# Side-chain changes in a minibinder against xanthine-guanine phosphoribosyltransferase

The target is a xanthine-guanine phosphoribosyltransferase, a purine salvage enzyme, from Euryarchaeota. The sequence used may represent a single domain.

Target sequence: MLTNWDYIYNLCRNISKEVKSSGYEPDVIIALARGGWFAGRVLCDFLGLDDLSSLKIEHYIGAAAIDTGEPYIRYPLSDSVIKGKKVLIVDDIVDTGESMISAKDYIESRNPREVRTASLQYLGSSKIDPDYVGEKLEDWAWIVYPWNFMEDMISILTKGMRKDPEKLWSLEDLKHSLYTNHALDPVVFEITQPGRLPEVLEEMDRIHRTASDIIDGNKYWKLL

The site takes in the target's N-terminal segment and adjoining helix, a loop bearing several charged residues, and a later helical patch where aliphatic and acidic side chains lie together. The binder is a helical miniprotein of 93 residues.

Starting binder sequence: MSEEERRRRIEELDEIAEEIVREYKKLGKGSQAFYVAHLLLQALLRALENAEVFRRAREKLREFVRRLREGDVSKEEILRYLRELYAIAQGLL

Modelled complex:
Amino acid sequence: MLTNWDYIYNLCRNISKEVKSSGYEPDVIIALARGGWFAGRVLCDFLGLDDLSSLKIEHYIGAAAIDTGEPYIRYPLSDSVIKGKKVLIVDDIVDTGESMISAKDYIESRNPREVRTASLQYLGSSKIDPDYVGEKLEDWAWIVYPWNFMEDMISILTKGMRKDPEKLWSLEDLKHSLYTNHALDPVVFEITQPGRLPEVLEEMDRIHRTASDIIDGNKYWKLL
Amino acid sequence: MSEEERRRRIEELDEIAEEIVREYKKLGKGSQAFYVAHLLLQALLRALENAEVFRRAREKLREFVRRLREGDVSKEEILRYLRELYAIAQGLL
């Protein structure tokens, strides 16, 4: 599922309408790192909030850090961020719900006035239902957010090229790989992220993920 | 094109988008509604510049609304409408 800034902005607008209609007036947004940062920032604008903070939830299988298997917060928040505050926790997607549960439990342990949760997308199979949702997904889908576009496209293309690592890939071969392996239709791609596939391929060459050459006037890419 | 005419065309598209969302909700497919409406509208962004292209694109989009009222629309049908709308919008480029 390929998205862009206009789509995400409209999801945030819809979430803000739900927050307002519920009568909840948060004092602070705590955006879950890193996926929640942009949604959190946009929601601050829609809700008229000055206070934005961030929380990074890590889940380690390390003997010293996770003796109980509990989630770990690498950089705890100051008490002044949470204590006595009406908090809105914001993330991009709630799929399993583990990160949101962990964040909510941490924040509730620090004497807030009230805690509510929001996400852009939500899977119904999640262990927690956010209080506010941009859209509910019926089935799991790989979502390419505009702030992750470059990273996700490099990963997707690399994975496809690894299925035939010695191949010289034309642009059409790469479009076909995106369609067959990740359900990214070329027309949907051009509607959503116009002209950006060549930009991704240039970056893959720059970081030495691929090499490219021109053969008989046509450009080809090879996985390195 | 005047700013008033551009605004009027945007308002017409927004009204159709709201109708698409309502029809999807009637089908119990509310989870798809916003994304499909978004893709259909995004395909029409270039149609705002030319009155005849806009008219053709709007009629195709209203055809999608009528189709949606007749029942659920497959993924392949949605892609067909997207390709047709995109082709209409590109026909002046």

Each mutant is built on and compared with the template, meaning the best design up to that point. All structures and effects on binding come from computation, and none is measured.

## Binder helix 2 and its surroundings

The model indicates that F34T with H38N leaves the interface about as strong as before. In the starting binder, Phe34 lies against target Tyr7, Asn10 and Leu11, while His38, a turn along helix 2, hydrogen-bonds to target Asn4. The smaller Thr34 still reaches target Tyr7 and Leu11, and Asn38 bonds to target Asn10 in place of Asn4. The backbone of binder residues 33 to 35 also gains hydrogen bonds to target Glu135, which may offset the lost packing. Neither change is kept.

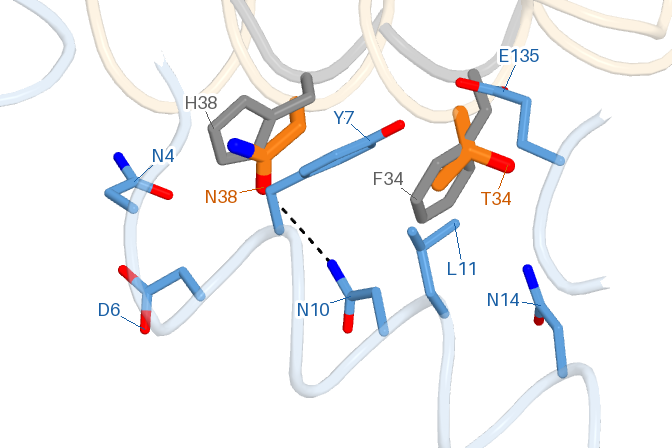
F34T and H38N near target Asn4, Tyr7, Asn10, Leu11 and Glu135, with old side chains gray, new ones orange and target residues blue. Dashes in these pictures mark polar contacts in a single prediction; the text follows the consensus of the predictions, so the two can differ.

With F34I and V53R, binding to the target rises, according to the model. Binder Ile34 gives up target Tyr7 and Asn10, keeps Leu11, and meets Glu135 through both packing and a backbone hydrogen bond. In the preceding binder loop, Gln32 now pairs backbone to backbone with target Lys136 and rests on Leu137. Binder position 53, in helix 3, has no stable contact before or after. A closer fit to the target loop around Ile34 is thus the likelier cause, although the changes are not separated. Both enter the template.

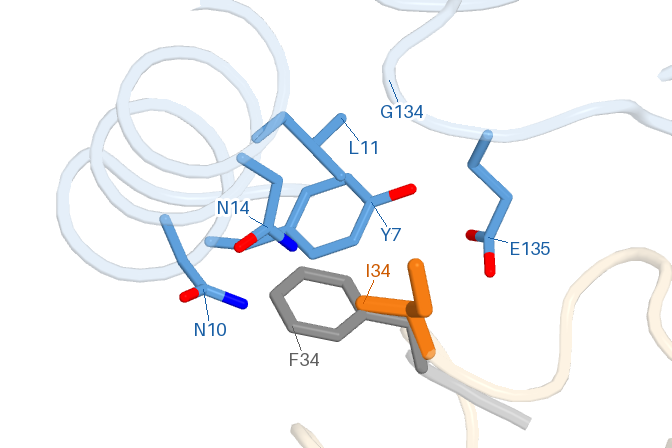
F34I among target Tyr7, Asn10, Leu11 and Glu135.

Mutant H38G shows essentially no change in predicted affinity. Removing the binder's imidazole ring removes its hydrogen bond to target Asn4 and its packing against Asp6 and Tyr7. Binder Ile34 picks up a contact with target Tyr7, possibly in compensation. The histidine appears dispensable despite its contacts, but the template retains it.

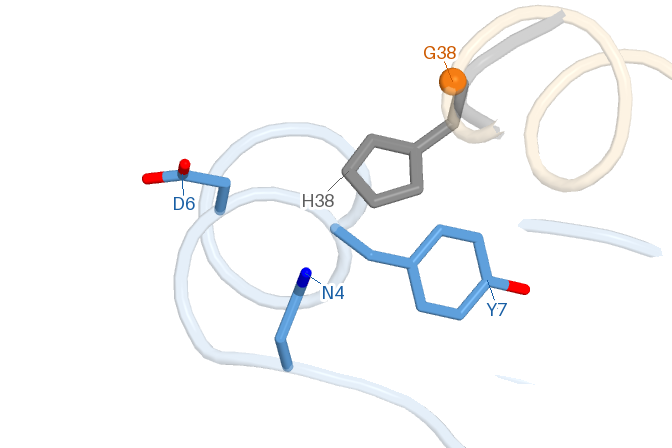
H38G beside target Asn4, Asp6 and Tyr7.

If L39M and L82W are introduced together, affinity is predicted to decrease sharply. In the template, Leu39 of helix 2 touches target Val188, and Leu82 of helix 4 touches target Ile191. The mutant cannot be placed reliably on the target, so its contacts are unknown. A bulky indole may crowd this aliphatic patch, or methionine may fit it poorly, and the pair does not distinguish these possibilities. Both leucines stay.

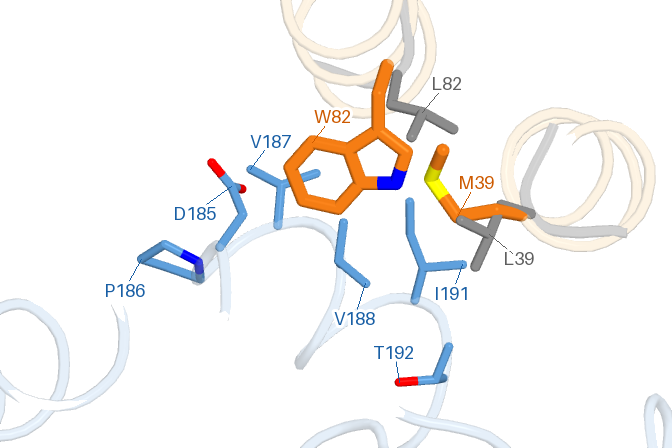
L39M and L82W, superposed on the template's pose, near target Val187, Val188 and Ile191.

For I34D with R46S, predicted binding goes down. Binder Asp34 only grazes target Tyr7 and Asn14, and binder Gln32 loses its hold on the target loop. A carboxylate is plausibly unwelcome between the target's nonpolar Leu11 and acidic Glu135. Farther along helix 2, binder Ser46 makes no lasting contact, whereas Arg46 hydrogen-bonds to the backbone of target Glu190 and Ile191. Either change could contribute, and neither is kept.

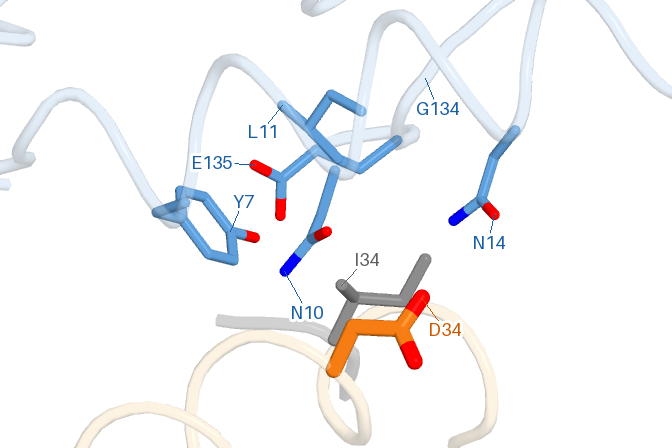
I34D with target Tyr7, Leu11, Asn14 and Glu135.

Given R46M, the mutant is expected to surpass the template in binding the target. Binder residue 46 exchanges its hydrogen bonds to the target backbone for packing against target Ile191. Methionine is long, flexible and nonpolar, and covering an isoleucine may be worth more than polar bonds that must compete with water. Met46 is carried forward.

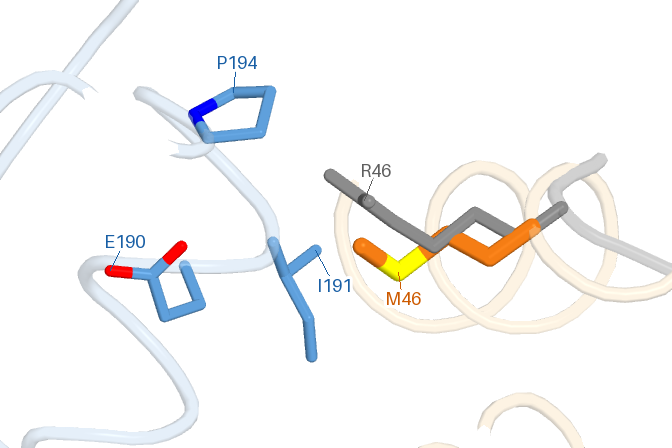
R46M next to target Glu190, Ile191 and Pro194.

## Binder helix 4 and the start of helix 2

According to the model, I34T with R83F greatly weakens the interface. Binder Thr34 contacts target Tyr7 in place of Leu11 and Glu135, and binder Gln32 and Ala33 lose backbone bonds to the target loop. On helix 4, binder Phe83 still lies against target Val187 but cannot reproduce the arginine's salt bridge to target Asp185. Polar contacts are therefore lost in two separate regions, which may explain the size of the drop. The template is unchanged.

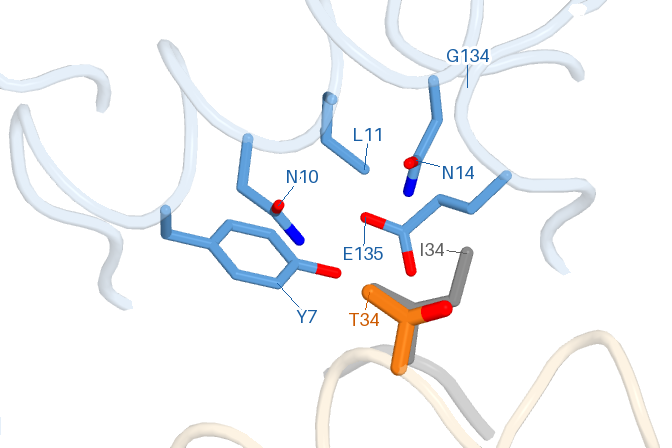
I34T near target Tyr7, Leu11 and Glu135.

With Y86L, modelled binding holds about steady. At this helix 4 position, the binder's leucine meets target Val187 and Glu190 just as tyrosine does. The contact seems to call for some nonpolar surface, with little need for a ring or a hydroxyl. Tyr86 remains in the template.

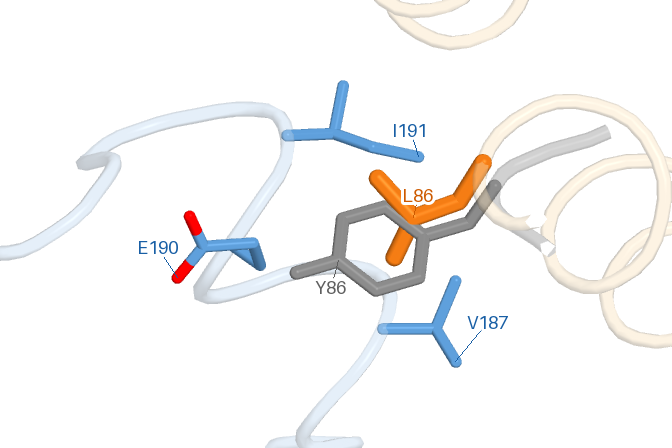
Y86L alongside target Val187, Glu190 and Ile191.

The mutant combining Q32R and I34T shows a loss in predicted affinity. Binder Arg32 forms a salt bridge with target Glu138, but the contacts that Gln32 makes with target Glu135, Lys136 and Leu137 disappear. Binder Thr34 again settles on target Tyr7, and the backbone bonds from binder Ala33 and Tyr35 to target Glu135 are lost. The new charge pair apparently does not repay these losses. A similar release of the loop in the I34T and R83F mutant points toward Thr34 without isolating it. Both changes are dropped.

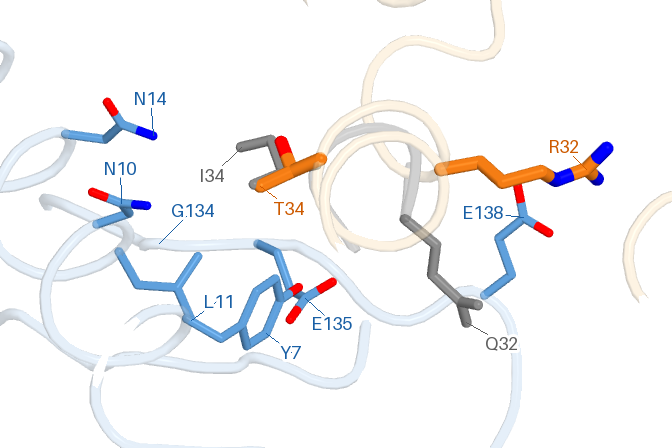
Q32R and I34T with target Tyr7, Leu11, Glu135 and Glu138.

## Around target Asn4, Asp6 and Tyr7

If H38L is introduced, affinity is predicted to decrease steeply. Binder His38 bonds to target Asn4 and lies over Asp6 and Tyr7, whereas the leucine mutant yields no dependable bound arrangement. Because glycine is tolerated here, the loss of histidine is an unlikely explanation on its own. A branched nonpolar side chain may instead clash, or screen the target's polar groups from water without offering a hydrogen bond. His38 is retained.

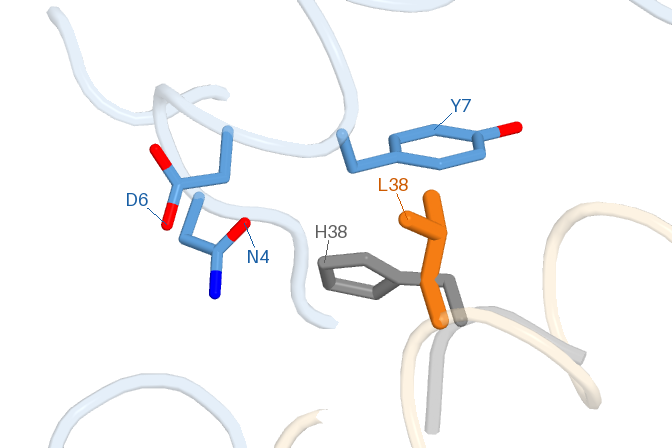
H38L, superposed on the template's pose, beside target Asn4, Asp6 and Tyr7.

For S31R with H38F, computed binding goes down. In the binder loop, Ser31 hydrogen-bonds to target Glu138, while Arg31 turns to a salt bridge with target Glu18 and a contact with Val133. Binder Gln32 and Ala33 lose backbone bonds to the target loop. Binder Phe38 covers target Asn4, Asp6 and Tyr7 but lacks the histidine's hydrogen bond. This fits a penalty for nonpolar bulk at position 38, though the disturbed loop could equally be responsible. Neither change is adopted.

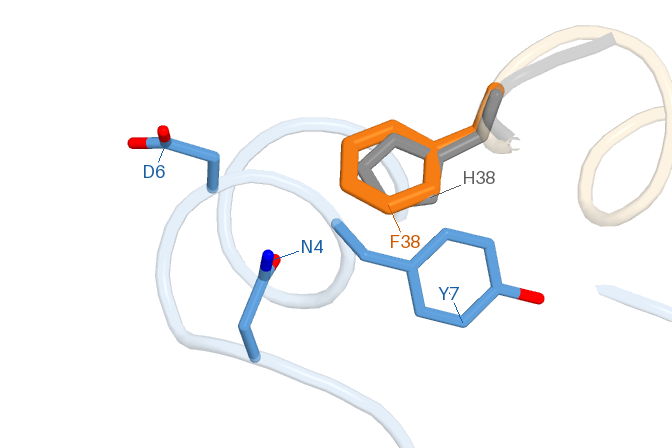
H38F against target Asn4, Asp6 and Tyr7.

Given Q42D, the mutant is expected to fall short of the template in binding. Binder Gln42, in the middle of helix 2, hydrogen-bonds to target Asp6. The shorter aspartate bonds to target Asn4 instead and brings a negative charge close to that same Asp6. Repulsion between the carboxylates probably outweighs the replacement bond, and the template keeps the neutral amide.

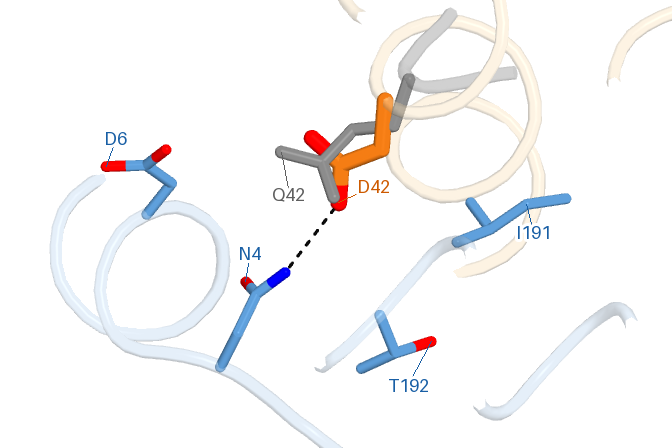
Q42D with target Asn4, Asp6, Ile191 and Thr192.

## Along binder helices 2 and 4

The model indicates that L79V weakens the interface. Binder Leu79, in helix 4, rests against target Asp185, the salt-bridge partner of binder Arg83. Valine is a carbon shorter and only brushes target Asp185 and Val188, which suggests that reach matters here. The backbone bond between binder Gln32 and target Lys136 is also lost, perhaps through a small shift of the whole binder. Leu79 stays.

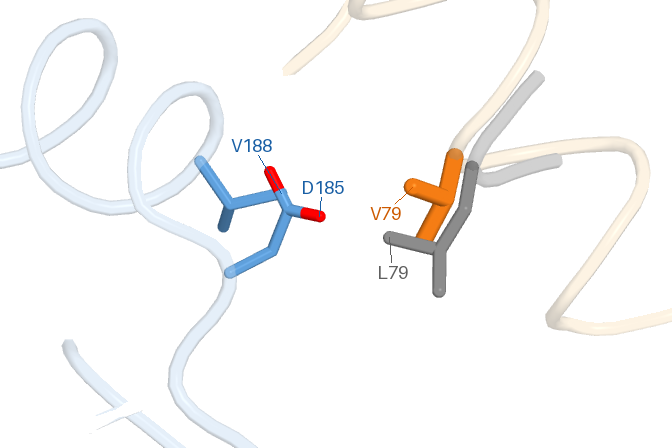
L79V near target Asp185 and Val188.

With L44G, binding to the target rises in the model. Binder position 44 lies in helix 2, but neither leucine nor glycine has a persistent contact with the target, so the contacts do not explain the result. Glycine usually destabilizes a helix, and any benefit from altered packing within the binder is conjecture. Gly44 joins the template.

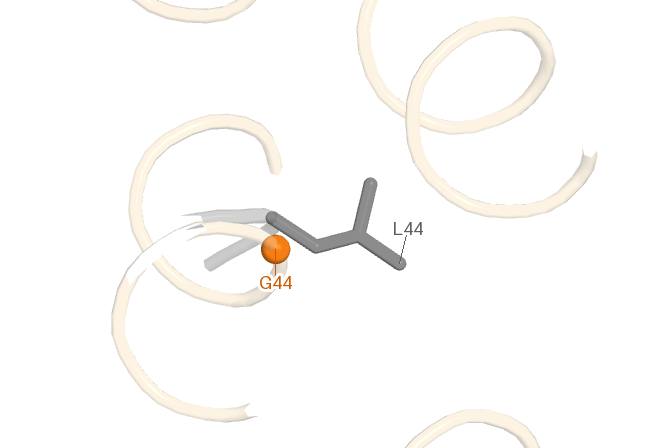
L44G in the binder, with no target residue near enough to be drawn.

Mutant Y86F has about the same predicted affinity as the template. Binder Phe86 preserves the packing against target Val187 and Glu190 without the tyrosine hydroxyl. Together with Y86L, this suggests that several sizeable hydrophobic side chains serve equally well here. The change is not carried forward.

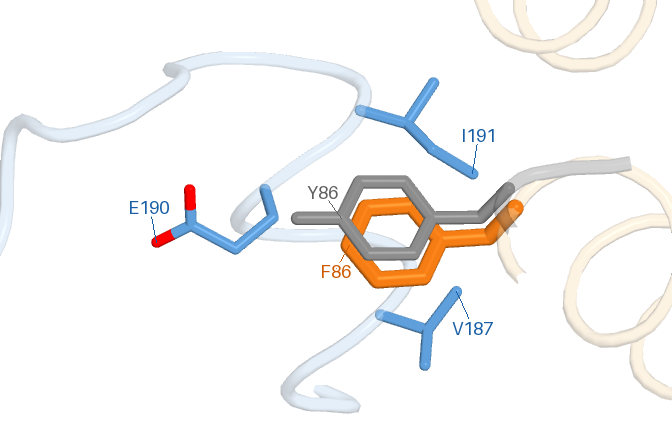
Y86F alongside target Val187, Glu190 and Ile191.

If L39F is introduced, affinity is expected to decrease by a large margin. Binder Phe39 contacts target Thr192 in place of Val188, and its neighbor His38 switches its hydrogen bond from target Asn4 to the backbone of target Tyr7. The ring seems too large for the space that leucine fills and may displace this part of helix 2. The template keeps Leu39.

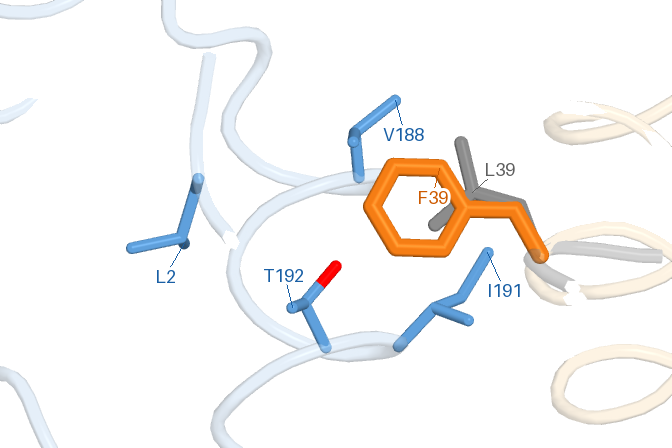
L39F among target Leu2, Val188, Ile191 and Thr192.

For H38N alone, predicted binding stays about level. Binder Asn38 maintains the hydrogen bond to target Asn4 and the contact with Tyr7, though it no longer touches Asp6. As in the glycine mutant, binder Ile34 gains a contact with target Tyr7. A small amide appears to suit this polar surface about as well as histidine, and the template is left as it is.

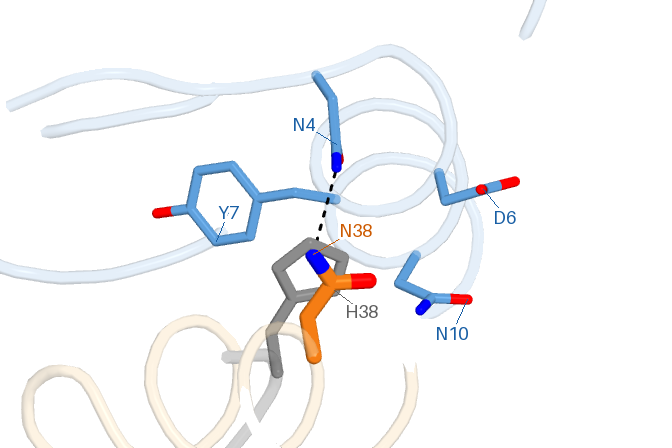
H38N beside target Asn4, Asp6, Tyr7 and Asn10.

## The interface as a whole

The best design of the series carries F34I, L44G, R46M and V53R. It is predicted to bind far better than the starting design, and its interface is modelled with confidence.

Final binder sequence: MSEEERRRRIEELDEIAEEIVREYKKLGKGSQAIYVAHLLLQAGLMALENAERFRRAREKLREFVRRLREGDVSKEEILRYLRELYAIAQGLL

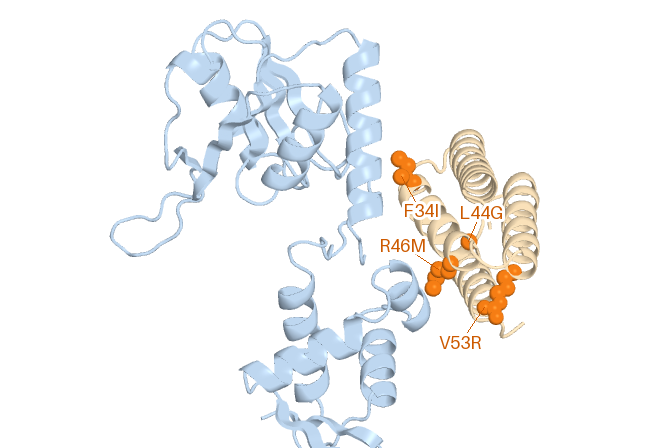
The whole final complex, with the target pale blue, the binder pale orange and side chains that differ from the start as orange spheres.

At the target loop from Glu135 to Glu138, the predictions favor a close approach by binder residues 32 to 35, held largely through backbone hydrogen bonds. Isoleucine at binder position 34, lying between target Leu11 and Glu135, accompanies this arrangement. Mutants that replace it with threonine or aspartate fare worse, as do those with arginine at position 31 or 32, although each carries a second change.

At the target's N-terminus, binder Tyr35 covers target Met1, Leu2 and Tyr7, but its importance is untested. The predictions accept histidine, asparagine or glycine at binder position 38 and disfavor leucine, and possibly phenylalanine. At binder position 42, next to target Asp6, they prefer glutamine to a negatively charged aspartate.

On the target patch from Asp185 to Ile191, the predictions favor nonpolar side chains of matched size. In the binder, this means leucine over phenylalanine at 39, leucine over valine at 79 and methionine over arginine at 46, while tyrosine, phenylalanine and leucine all serve at 86. Binder Leu82 and the salt-bridging Arg83 also appear worth preserving, on the evidence of paired changes only. The features to avoid, as modelled, are excess bulk beside target Val188, shortened reach toward target Asp185, nonpolar bulk over target Asn4 and negative charge near target Asp6.